Antibody side chains at a loop-and-strand site on a Rieske protein

This site on a Rieske domain-containing protein posed a mixed chemical problem. Charged side chains lay among leucines, prolines and aromatic rings, so an antibody had to cover nonpolar surface while accommodating groups that would otherwise be in water. All structures and outcomes here were computed, and none should be taken as a laboratory measurement.

Target sequence: MSFVKVAALPDHADPVFEVVGEGRPIALCRIDNEWRAIGGVCPHRGGPLGHGALEGEHLLCPWHAWAFHTATGANDFDPTCRVATYDVKVENGEIWIDLA

Starting antibody Fv: VH: EVQLLESGGGLVQPGGSLRLSCAASGFTFSSFAISWVRQAPGKGLEWVSSITSDGSFTYYADSVKGRFTISRDNSKNTLYLQMNSLRAEDTAVYYCARLARLAGGSESNQPVWGQGTTVTVSS VL: QAVLTQPASLSASPGASASLTCTLRSGFDVGDMRIYWYQQKPGSPPQYLLRYESDSLKQQGSGVPSRFSGSKDASANAGILLISGLQSEDEADYYCMIIHSLLYVFGGGTKLTVL

The two are predicted to dock like this:
């Protein structure tokens, strides 16, 4: 495990935002009381997933609305398409992601 | 059978307000984004507003921003459109629609339209 | 400038084919788009026909005859709805739609006349 700090715990209610971990864009998602992290670059055309919107447990890319399950990274239409998923922990008011 | 049924249309004066409802049945309403689409007499389809499955994100066409508010009550399987500051150009049939299912390619995920409710804004 | 442009009308004979175009504005690439198609008959709500992104990423609407199909013309930057073996009941308005920036965008519609 190699957790890196990516953000302070936010004081706003936005359930999706972009962070950067070791030079990589990451989409942070809050689903109920759980934080999830997936790769921030949509494999379709490179859209910024961290600027997207949630529909249930899926994160929608803002460019063409490709949807990825926030726990599995799987695209909901093309079974050969997925994004990375990362473990998340919150300690001392900070959000940490395991990029390994 | 998947159904969407609009209500609340009517005649209203410019500057007035109206609230549309859309009752959903035959599918898990809370799993889907739902939209309002309107069609002025003799004109094409115009997307008005959409709301995500849990209501956390809302979207509006520029022509209605600040005047219309979309909402939903998942416990009642109902979508709403609050229309304020109505103008003559808002006159249309308003459809409730599940326009695009982003998940999966099964028949249960395909677009569905309601019957429409007519809003007439005239003095 | 409209994002999606459709010709206002098109006529074709029974038994022939009709090719309905949905052209994207400059700055959009049809190759990136999932194109949705709807049919609307007078006095009725629209009905879903099909969606097309590629031959491997497409969906025919439930109960929609196989003579309706989607494609793209990259040189024209357009989505295409092909209706083969035209029948009188195919006379209707046809709309294309895309999703961009989490917004839905409709074309202006094409009135198809079968005569």

Numbering ran sequentially along each chain, and residues given without a heavy-chain or light-chain label belong to the target. Each design was made from, and compared with, the best so far, called the incumbent.

Asparagine in place of heavy-chain Ala33 ranked far higher and became the incumbent. This CDR-H1 position kept its backbone hydrogen bond to Glu55 and now also rested against that residue. The larger polar side chain probably filled space beside the acid that alanine had left open.

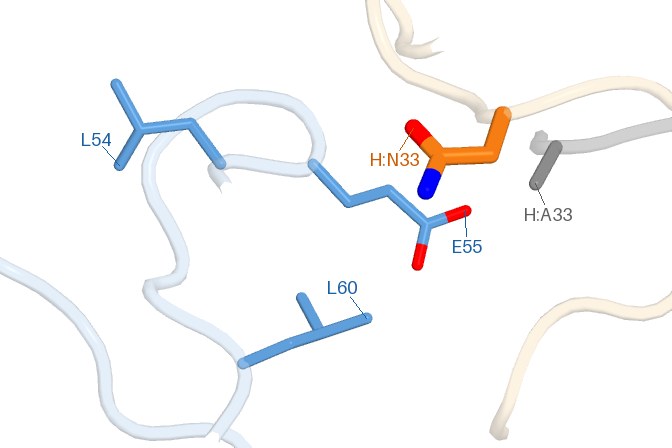
Asparagine (orange) in place of heavy-chain Ala33 (gray), with target Leu54, Glu55 and Leu60 in blue. Each close-up shows one of several predicted models, with close polar atoms joined by dashes; the text goes by what most predictions agree on, which may be fewer bonds.

Arginine in place of heavy-chain Ser53, with isoleucine in place of light-chain His100, ranked far lower. The serine had sat against Glu55 and hydrogen-bonded to the Gly56 backbone, while the histidine had only grazed Pro62 and Trp63. No reliable binding arrangement emerged, so crowding by arginine was only a possibility.

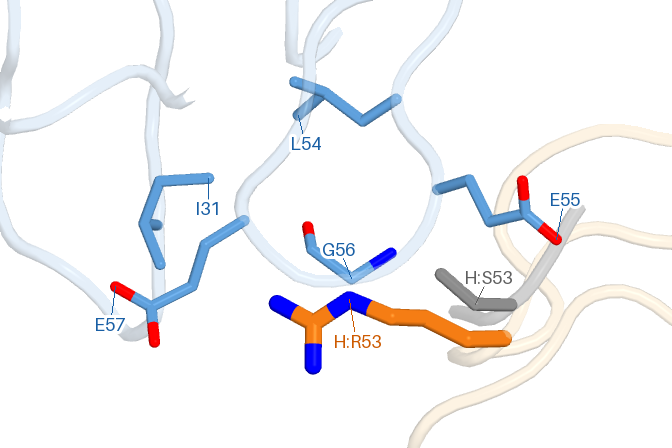
Arginine in place of heavy-chain Ser53, overlaid on the incumbent's pose near target Glu55 and Gly56.

Proline in place of light-chain Asp32 and arginine in place of light-chain Leu102 together ranked far lower. The aspartate had formed a salt bridge with Arg45, and the leucine had covered Gly52, Leu60 and Pro62. The complex could not be modelled confidently; either removing the acid or putting charge on a nonpolar patch could have been responsible.

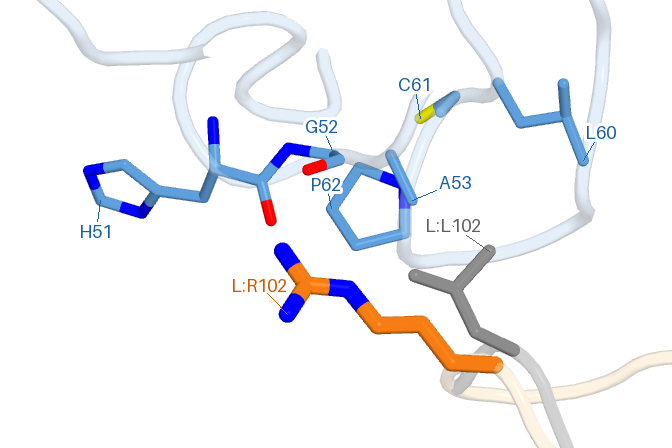
Arginine in place of light-chain Leu102, overlaid on the incumbent's pose near target Gly52, Leu60 and Pro62.

With leucine in place of heavy-chain Ser56 and lysine in place of heavy-chain Arg101, the design ranked far lower. Leucine met Pro15 as serine had, but lysine scarcely reached Glu55, arginine's salt-bridge partner. Contacts with Gly52, Ala53 and the Trp63 backbone also disappeared elsewhere. Lysine's shorter reach may have mattered, though it was not tested alone.

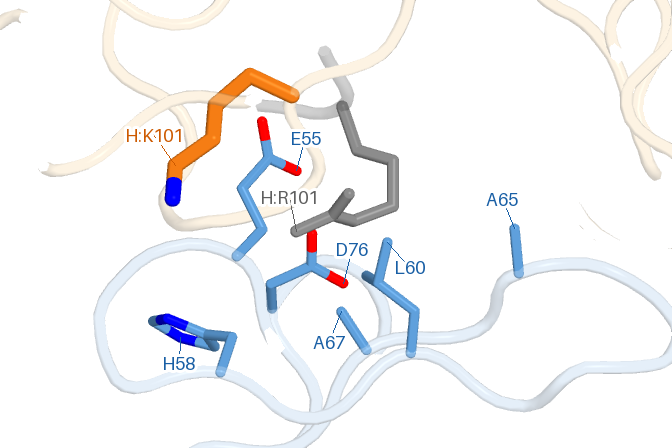
Lysine in place of heavy-chain Arg101, with target Glu55, Leu60 and Asp76.

Histidine in place of heavy-chain Asn33, plus tyrosine in place of heavy-chain Leu102, ranked far lower. Histidine retained the Glu55 contacts and added a hydrogen bond to the Leu54 backbone. Tyrosine leaned on Asp76, which leucine had only brushed. These apparent gains did not explain the drop.

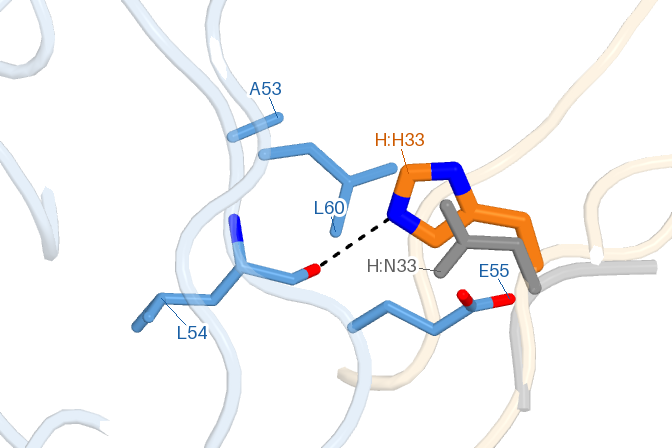
Histidine in place of heavy-chain Asn33, with target Leu54 and Glu55.

Leucine in place of heavy-chain Phe57 ranked about level and was not adopted. The CDR-H2 ring had lain against Pro15 and Ala53, whereas leucine just skimmed Ala53, suggesting that this packing contributed little.

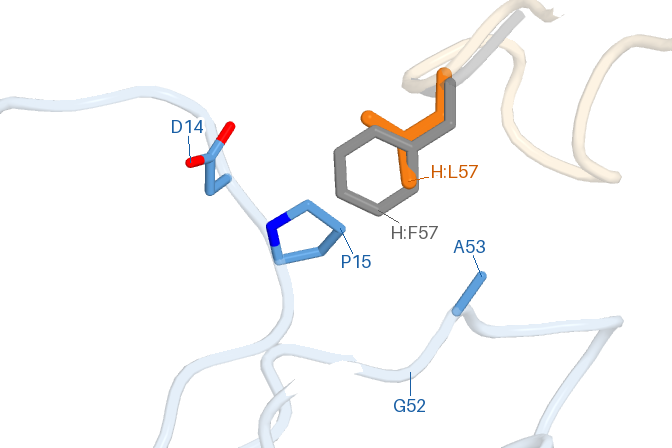
Leucine in place of heavy-chain Phe57, with target Pro15 and Ala53.

A design carrying histidine in place of heavy-chain Arg101 and lysine in place of light-chain Leu57 ranked far lower. Histidine traded the Glu55 salt bridge for contact with Leu60, while heavy-chain Leu102 picked up Glu55 and His58. Where the light-chain leucine had spanned Trp66, Phe77 and Asp78, lysine met only Phe77. Lost charge pairing and poorer coverage of the rings were both plausible causes.

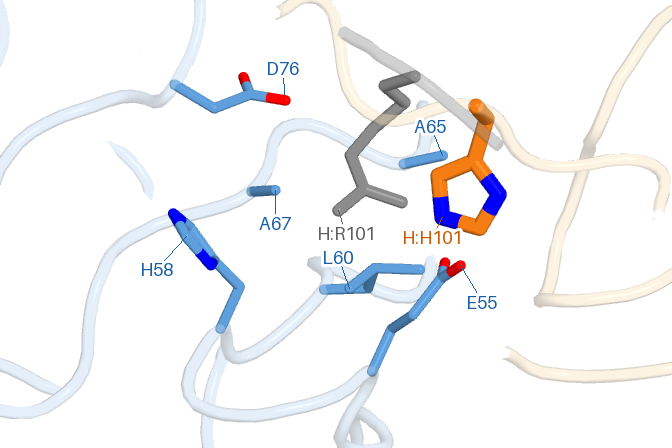
Histidine in place of heavy-chain Arg101, with target Glu55, His58 and Leu60.

Glycine in place of heavy-chain Ser53, alongside isoleucine in place of heavy-chain Ser56, ranked far lower. The former serine had engaged Glu55 and Gly56, and the latter Pro15. The variant could not be placed reliably on the target; glycine's flexibility or isoleucine's branching might have disturbed CDR-H2.

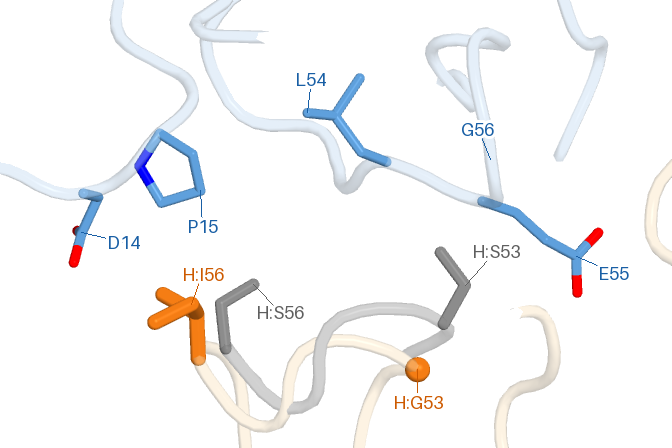
Glycine and isoleucine in place of heavy-chain Ser53 and heavy-chain Ser56, respectively, with target Pro15, Glu55 and Gly56.

Putting arginine in place of light-chain Asp32 and tyrosine in place of light-chain Ser101 sent the ranking far lower. The aspartate had paired with Arg45, and the serine had bonded backbone to backbone with Pro62 and Trp63. With no trustworthy structure, repulsion from Arg45 and crowding by tyrosine remained conjectures.

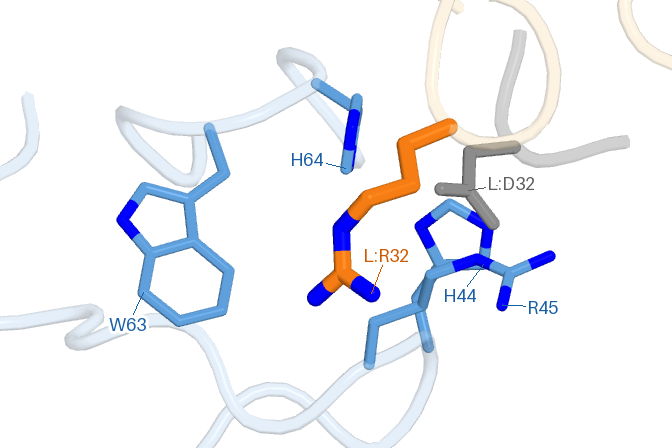
Arginine in place of light-chain Asp32, with target Arg45 and His64.

Isoleucine in place of light-chain Glu53 left the ranking essentially unchanged, and the incumbent stayed. Glutamate had touched and hydrogen-bonded to Trp66. Isoleucine settled against Phe77 instead, and light-chain Leu57 also lost Trp66. The new nonpolar contact may have offset those losses.

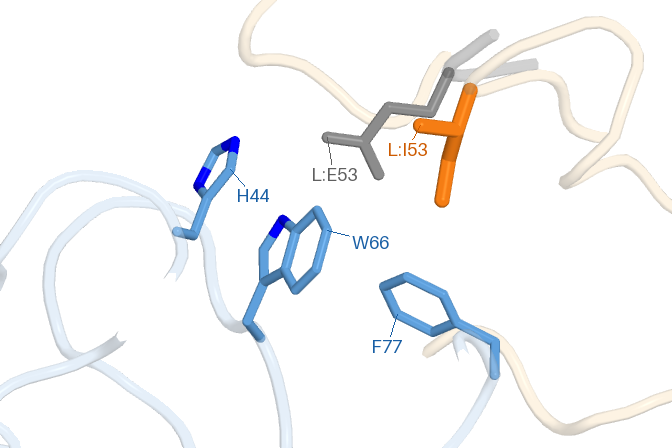
Isoleucine in place of light-chain Glu53, with target Trp66 and Phe77.

Serine in place of heavy-chain Phe32, with tyrosine in place of heavy-chain Phe57, ranked higher, and both mutations were carried forward. Serine, like its predecessor, hardly contacted Glu55. Tyrosine kept Ala53 but met Asp14 rather than Pro15. A hydroxyl-bearing ring could suit that acidic neighbour, although neither mutation's share was isolated.

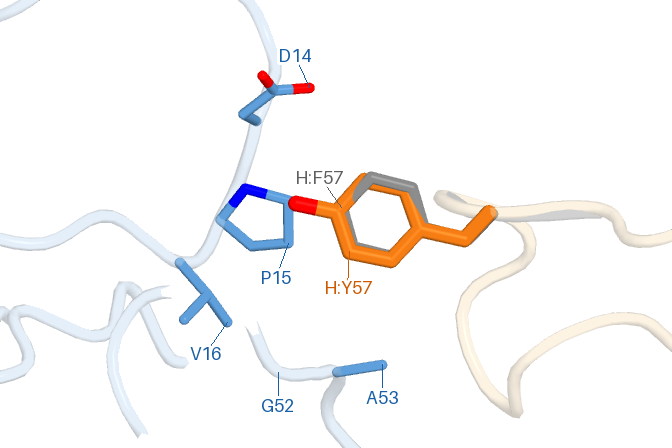
Tyrosine in place of heavy-chain Phe57, with target Asp14, Pro15 and Ala53.

Phenylalanine in place of heavy-chain Leu102 ranked about even with the new incumbent and was set aside. Contact moved from Leu60 to His58 and Asp76, apparently an exchange of similar value.

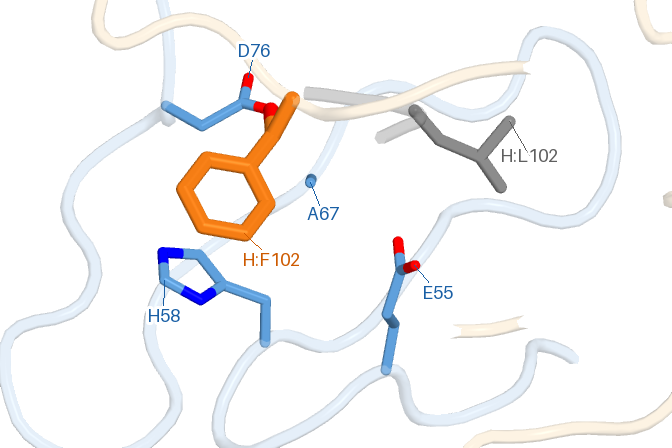
Phenylalanine in place of heavy-chain Leu102 near target His58 and Asp76, with the earlier binder overlaid on the new pose.

Histidine in place of light-chain Leu102 ranked far lower. It retained Gly52 and Pro62 and gained a hydrogen bond to the His51 backbone, but lost Leu60. The polar bond seemingly could not replace leucine-to-leucine packing at this CDR-L3 position.

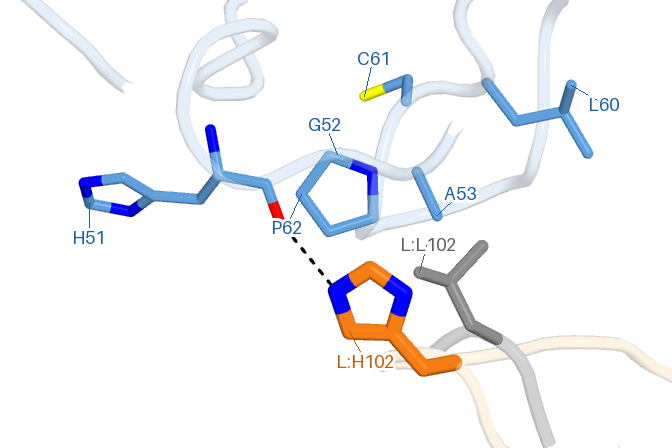
Histidine in place of light-chain Leu102, with target His51, Leu60 and Pro62.

With arginine in place of heavy-chain Ala100 and asparagine in place of light-chain Ser101, the design ranked higher and became the incumbent. Alanine had made no consistent contact, whereas arginine formed salt bridges with Glu55 and Asp76 and lay against Leu60. Asparagine preserved serine's backbone bonds. Elsewhere, Phe77 lost light-chain Arg34 and gained light-chain Gln59. Bridging the acids from CDR-H3 was an attractive explanation, but the mutations were only tested together.

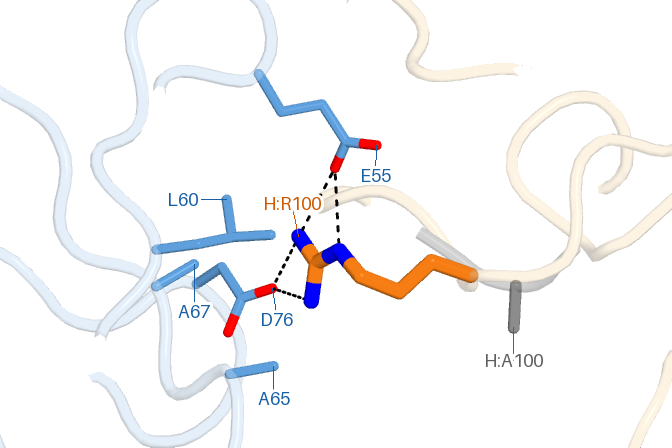
Arginine in place of heavy-chain Ala100, with target Glu55, Leu60 and Asp76.

Isoleucine in place of light-chain Asp32 ranked far lower. It still touched Arg45 and His64, but the salt bridge vanished, as did the backbone hydrogen bond from light-chain Gly31 to Arg45. Because packing survived, this single mutation pointed to the importance of the acid, consistent with the earlier proline and arginine designs.

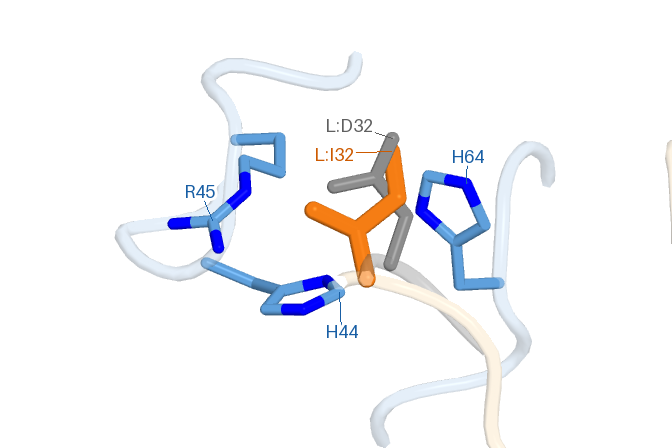
Isoleucine in place of light-chain Asp32, with target Arg45 and His64.

Leucine in place of heavy-chain Thr52, plus methionine in place of light-chain Asn101, ranked lower. Leucine pressed against Ala53, which threonine had merely grazed; light-chain Leu102 also gained Ala53, while heavy-chain Tyr57 lost it. Methionine kept the backbone bonds and added packing against Trp63. The contacts gave no clear reason for the decline.

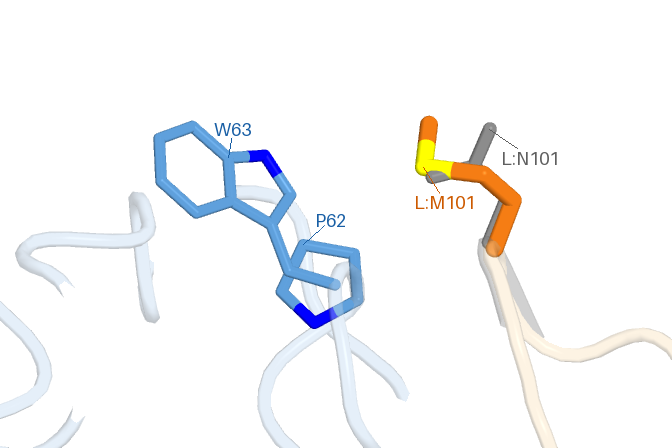
Methionine in place of light-chain Asn101, with target Pro62 and Trp63.

The best design overall therefore carried heavy-chain Ser32, Asn33, Tyr57 and Arg100, together with light-chain Asn101. It ranked far higher than the start and had a confidently predicted interface, in which heavy-chain Tyr57 hydrogen-bonded to Asp14 and also touched Pro15 and Ala53.

Final sequence: VH: EVQLLESGGGLVQPGGSLRLSCAASGFTFSSSNISWVRQAPGKGLEWVSSITSDGSYTYYADSVKGRFTISRDNSKNTLYLQMNSLRAEDTAVYYCARLRRLAGGSESNQPVWGQGTTVTVSS VL: QAVLTQPASLSASPGASASLTCTLRSGFDVGDMRIYWYQQKPGSPPQYLLRYESDSLKQQGSGVPSRFSGSKDASANAGILLISGLQSEDEADYYCMIIHNLLYVFGGGTKLTVL

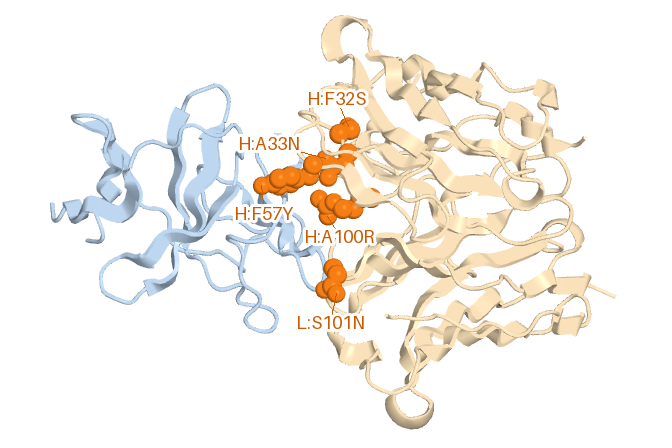
The final complex, with the target pale blue, the antibody pale orange and side chains that differ from the start as orange spheres.

Taken together, the predictions favored matched charges around a nonpolar centre. The clearest preferences were light-chain Asp32 opposite Arg45 and light-chain Leu102 over Gly52, Leu60 and Pro62, along with heavy-chain Asn33 beside Glu55. Paired mutations gave more tentative support to heavy-chain Arg100 between Glu55 and Asp76, heavy-chain Tyr57 by Asp14, and a small hydrogen-bonding heavy-chain Ser53 by Gly56. Light-chain Asn101 supplied backbone bonds to Pro62 and Trp63, and light-chain Leu57 covered Trp66 and Phe77. Designs replacing heavy-chain Arg101 fared poorly, although its salt bridge was absent from the final interface. Above all, the predictions argued against removing the acid facing Arg45, making light-chain Leu102 polar, or assuming that extra contacts meant a better design.